The target is a WYL domain-containing protein from Bacteroidota.

Target sequence: MPFNKEASIRYMIIDSCLTDRYKPFPSIFDLMEKCEVRLGKQFSVSTIQKDIKAMKEDEELGYMAPIRYSRSEDGYYYADENYTIKKVPLNSDEIESLEFAAGIL

Starting sequence of the helical minibinder: SKKLSEEEEEKARKEYRKLLKEAGVGEEVIEEYAEKKGISVEKVREIIVEAALSILRKEYKSLPKDKKELMKALKRSLFAVLRYLTYYLVNN

The site takes in the target's N-terminal loop and helix (F3, K5, S8, I9, M12), the loop from E59 to Y63, and the stretch from V88 to A102, which runs from a loop into a helix. All structures and binding changes described here came from a model's predictions, not from experiment. Each variant was built on, and compared with, the best design so far, called the incumbent.

## Variant 1: helices 2 and 3

K37W + I55Y was predicted to weaken binding. Binder K37 had made no steady contact, while I55 had packed against target L90. The model could not place this variant with confidence, so contacts cannot explain the result. The starting design remained the incumbent.

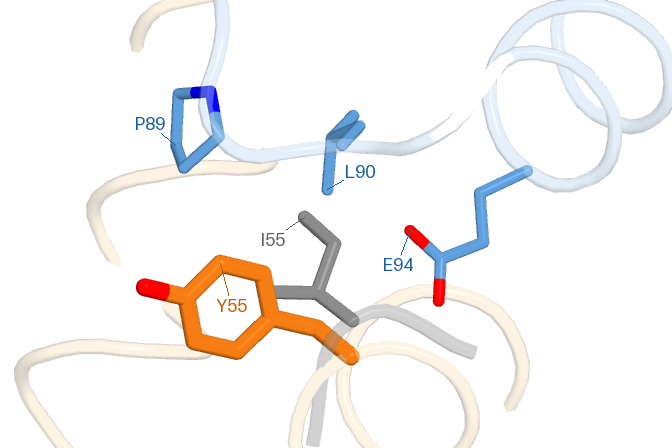
I55Y beside target P89, L90 and E94, with the old side chain gray, the new one orange and the target's residues blue. Dashes in these pictures mark polar contacts in a single prediction; a bond that most other predictions lack is treated as absent in the text.

## Variant 2: helices 2 and 4

With K37W + R83N, predicted affinity rose. The new tryptophan lay against target A101, A102 and L105. Binder R83 had stretched across target F3, S8, L61 and Y63, hydrogen bonding to Y63 and the L61 backbone; the shorter N83 hydrogen bonded to S8 and Y63. A compact, neutral amide plausibly fits between these hydroxyls better than a long cation, though this variant did not separate the changes. Both were carried forward.

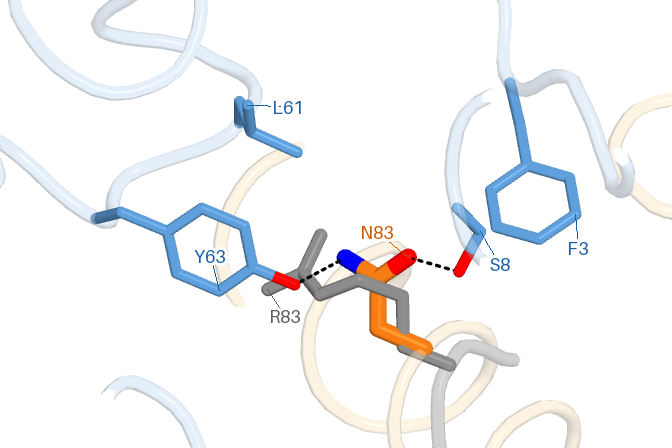
R83N with target F3, S8, L61 and Y63.

## Variant 3: position 47

I47M was computed to be favorable and joined the incumbent. Isoleucine had touched only target A101, whereas methionine also reached L98. Around it, binder V81 met target L98, Y33 hydrogen bonded to the L98 backbone, and Y88 settled against target E99. The longer, flexible side chain seems to have seated this target helix more snugly.

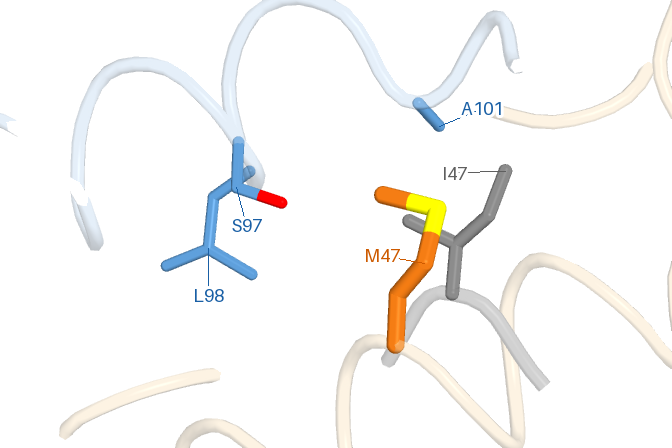
I47M near target S97, L98 and A101.

## Variant 4: neighbors on helix 3

S54K + I55Y was less likely to bind, by the model, and was dropped. Binder K54 traded the serine's hydrogen bond to target E94 for a salt bridge with D93 and a hydrogen bond to S97. Y55 covered target P89 and L90, as isoleucine already had, and binder E32 lost its packing on target K5. The new polar contacts brought no net benefit, but either change could have been responsible.

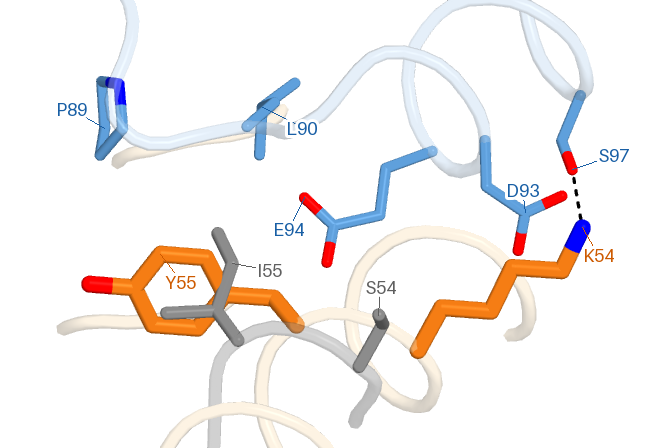
S54K and I55Y with target P89, L90, D93, E94 and S97.

## Variant 5: position 27

E27Q left predicted affinity essentially unchanged. Neither side chain made steady contact with the target, so removing the charge presumably mattered little. The incumbent kept E27.

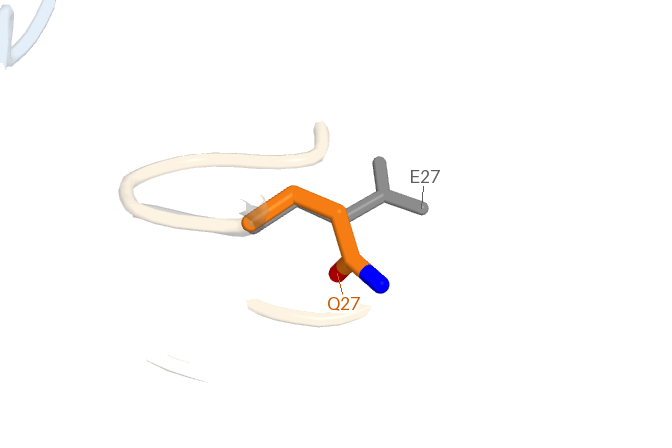
E27Q, with no target residue close enough to be drawn.

## Variant 6: helices 3 and 4

M47I + T86V was computed to be about neutral and was not kept. Restoring isoleucine cost the reach to target L98, along with the contacts made by binder Y33 and Y88. Meanwhile V86 added target F3 and K5 to the threonine's partners, S8, I9 and M12. Since methionine had been preferred at 47, a gain from valine may have offset its loss.

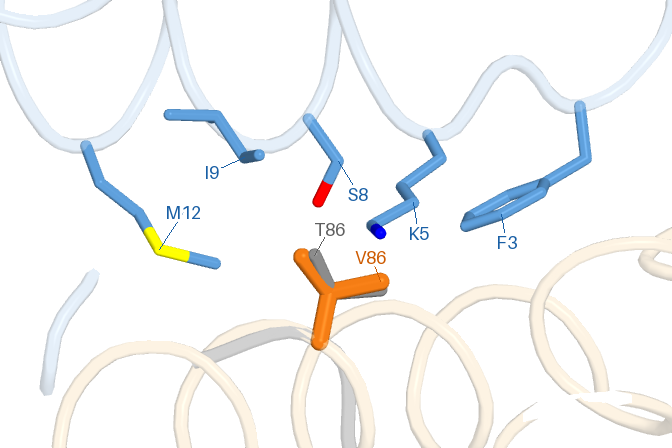
T86V against target F3, K5, S8, I9 and M12.

## Variant 7: position 86

Predicted affinity fell with T86I, so threonine stayed. Isoleucine reached target F3 and K5 and kept M12, but gave up S8 and I9, and binder Y33 lost its hydrogen bond. It is only a methyl group larger than valine, which suggests that this spot has little room to spare.

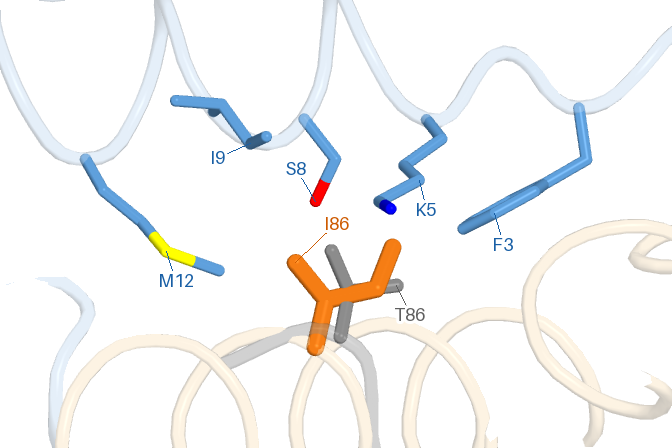
T86I against target F3, K5, S8, I9 and M12.

## Variant 8: position 32

E32K was predicted to weaken binding sharply and was rejected. Binder E32 had packed and formed a salt bridge with target K5; the lysine hardly grazed it. Binder E28 took up a salt bridge with K5, but the Y33 hydrogen bond disappeared. Replacing an attraction with a like charge is the probable cause.

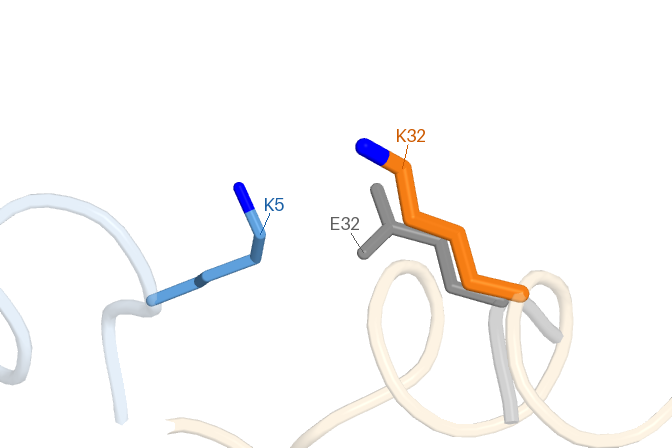
E32K beside target K5.

## Variant 9: position 47

M47L was expected to be a weaker binder, and methionine was retained. Leucine still touched target L98 and A101, yet binder A51 and V81 came away from L98 and Y33 lost its bond to that backbone. Hydrophobicity alone was apparently insufficient: methionine's unbranched chain may let its neighbors close in where leucine and isoleucine do not.

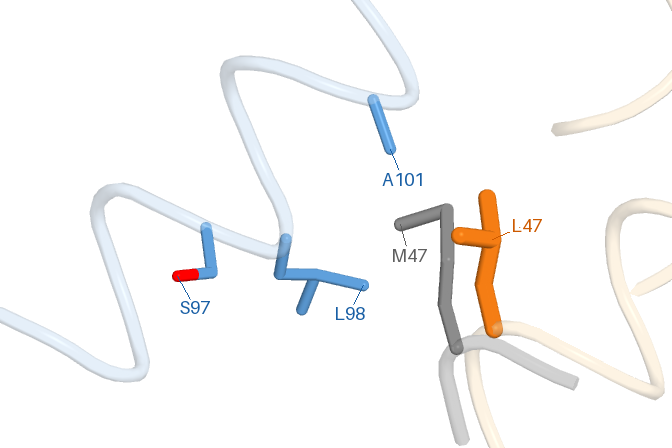
M47L near target S97, L98 and A101.

## Variant 10: position 43

K43F made no real difference to predicted binding. The lysine had no steady partner, and the ring only brushed target A101, probably burying too little surface to count. The incumbent stood.

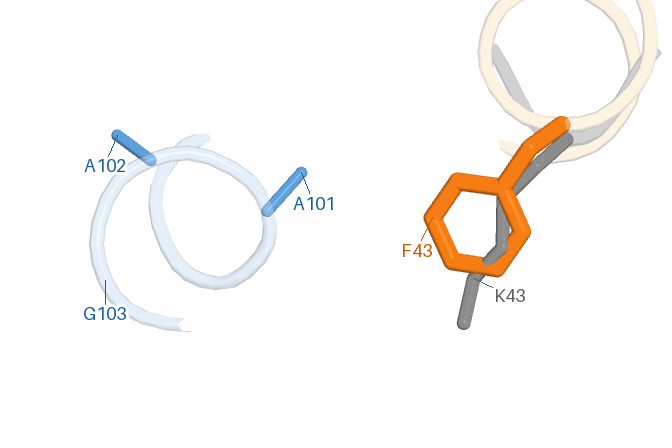
K43F near target A101, A102 and G103.

## Variant 11: two sites on helix 3

M47I + I55Y was computed to be unfavorable and was discarded. Binder I47 again fell short of target L98, and the Y33 and Y88 contacts went too. Y55 stayed on target P89 and L90 and added a backbone hydrogen bond to E94, while binder I39 met target L105. These additions did not compensate, although the reversion at 47 leaves the tyrosine's own effect uncertain.

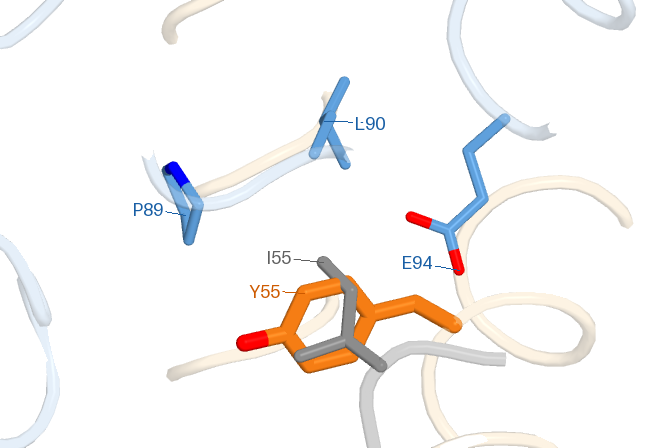
I55Y with target P89, L90 and E94.

## Variant 12: helices 2 and 4

V29L + F79Y lowered predicted affinity and was not adopted. Binder Y79 kept the phenylalanine's contacts with target F3 and E60 and added P2. L29 held on to target F3 but, unlike valine, missed K5. Binder E28 and E32 also stopped packing on K5, and Y33 lost its hydrogen bond. Looser packing around K5 may explain the result, whichever change caused it.

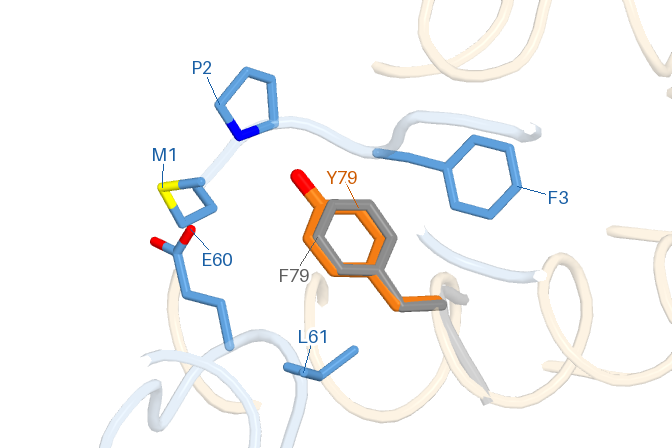
F79Y among target M1, P2, F3, E60 and L61.

## Variant 13: two sites on helix 4

F79N + N83I was much less likely to bind, by the model, and the incumbent stood. Binder N79 hydrogen bonded to the target E60 backbone but abandoned F3. I83 packed on F3, but could not replace the asparagine's hydrogen bonds to target S8 and Y63. Binder E32, V81 and T86 lost packing as well. The pair put a polar group where a ring had packed and a nonpolar one beside hydroxyls, and both mismatches probably contributed.

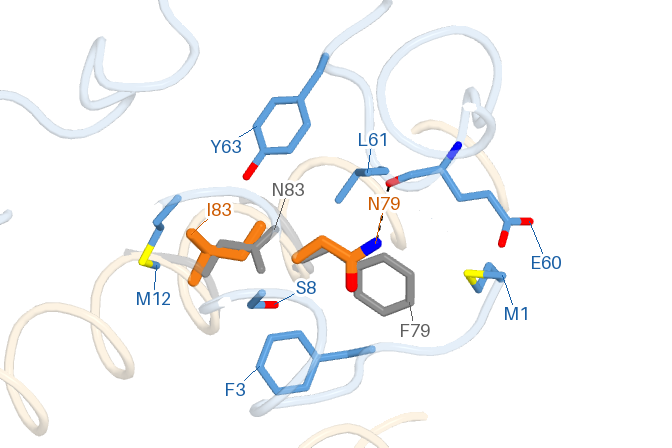
F79N and N83I with target M1, F3, S8, M12, E60, L61 and Y63.

## Variant 14: position 84

Y84Q was predicted to weaken binding, so tyrosine stayed. Its ring had spanned target V88, I95, L98 and E99, with a hydrogen bond to E99. Glutamine kept only V88 and I95, and binder Y33 and V81 lost hold of L98. The position seems to need both a broad nonpolar face and a polar tip.

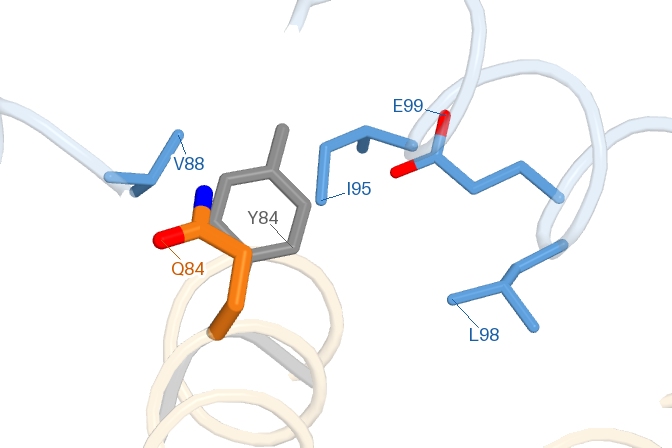
Y84Q with target V88, I95, L98 and E99.

## Variant 15: two sites on helix 4

Predicted affinity fell steeply with R76V + F79L, which was rejected. Binder V76 still touched target E60 but no longer reached G62. L79 kept target F3 and E60 and added M1, while binder E32 lost its packing on target K5. These modest shifts hardly explain so large a drop. Losing a positive charge near an acidic loop, or an aromatic partner for F3, may have mattered.

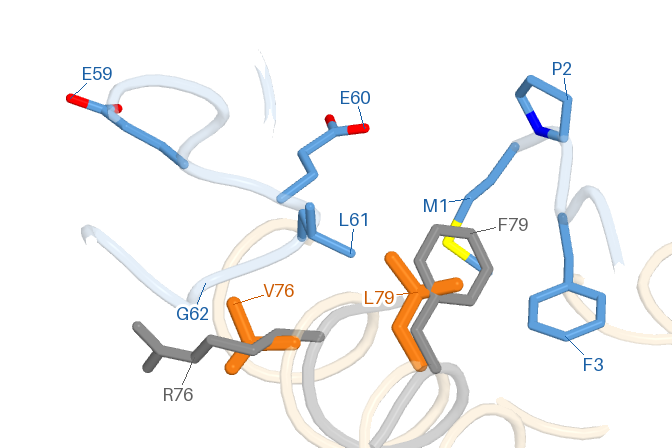
R76V and F79L with target M1, P2, F3 and E59 through G62.

## Variant 16: two sites on helix 4

K72I + T86V was expected to be a stronger binder and became the incumbent. Binder I72 kept the lysine's packing on target E59 without its salt bridge. V86 again contacted target F3, K5, S8, I9 and M12. Valine is about threonine's size but has a methyl in place of the hydroxyl, which should suit this largely nonpolar patch. That reading agrees with variant 6, though neither change was tested alone.

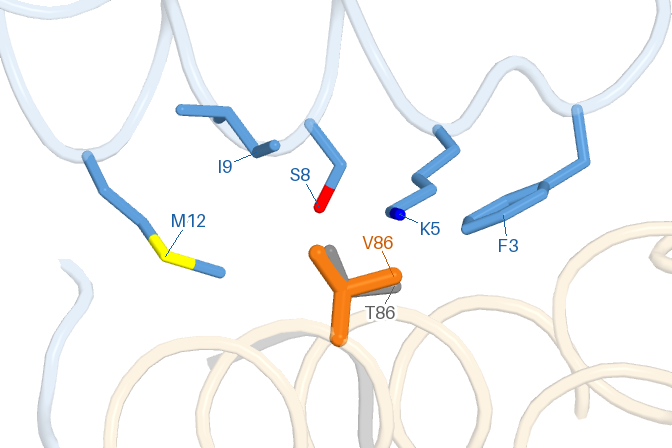
T86V against target F3, K5, S8, I9 and M12.

## Variant 17: position 37

With W37K, predicted affinity held about level, and tryptophan was kept. The ring had rested on target A102; lysine instead packed on target E99 and hydrogen bonded to its backbone. This tolerance suggests that R83N supplied most of the gain in variant 2, although the background had since changed.

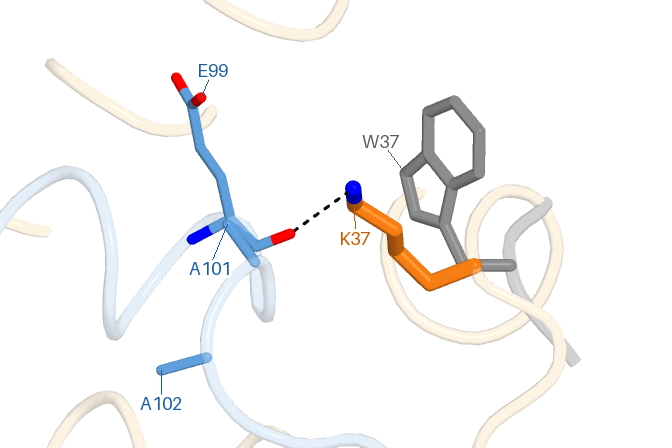
W37K near target E99, A101 and A102.

## The resulting design

The best design overall was variant 16, carrying K37W + I47M + K72I + R83N + T86V. It was predicted to bind far more strongly than the starting design, with a confidently modelled interface.

Final sequence: SKKLSEEEEEKARKEYRKLLKEAGVGEEVIEEYAEKWGISVEKVREMIVEAALSILRKEYKSLPKDKKELMIALKRSLFAVLNYLVYYLVNN

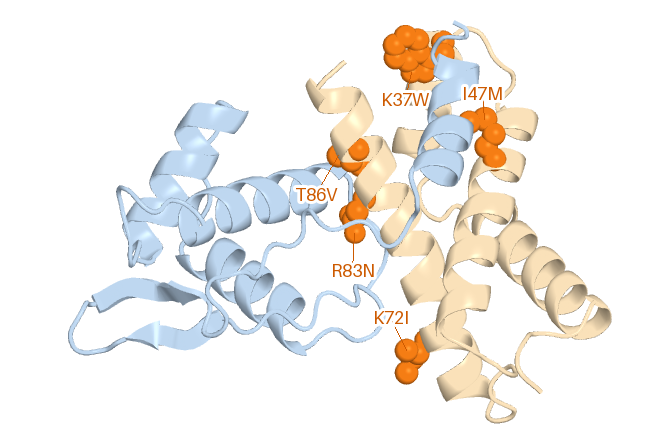
The whole final complex, with the target pale blue, the binder pale orange and the side chains that differ from the start as orange spheres.

## What the target wants

Along binder helix 4, the predictions favor a small hydrogen-bonding side chain, N83, facing target S8 and Y63, and a compact nonpolar one, probably V86, against I9 and M12. They favor tyrosine at 84, across target V88, I95 and E99. F79 on target F3 and R76 by the acidic loop appear worth keeping, though both were only replaced in paired changes. Elsewhere, they favor flexible M47 on target L98 and A101, and acidic E32 opposite target K5.

The predictions argue against a positive charge at binder position 32, isoleucine at 86, branched side chains at 47 and glutamine at 84. Tyrosine at 55 appeared only in variants predicted to be weaker, but never alone. Positions 27, 37 and 43 tolerated the changes tried, and the salt bridge from 72 seemed dispensable.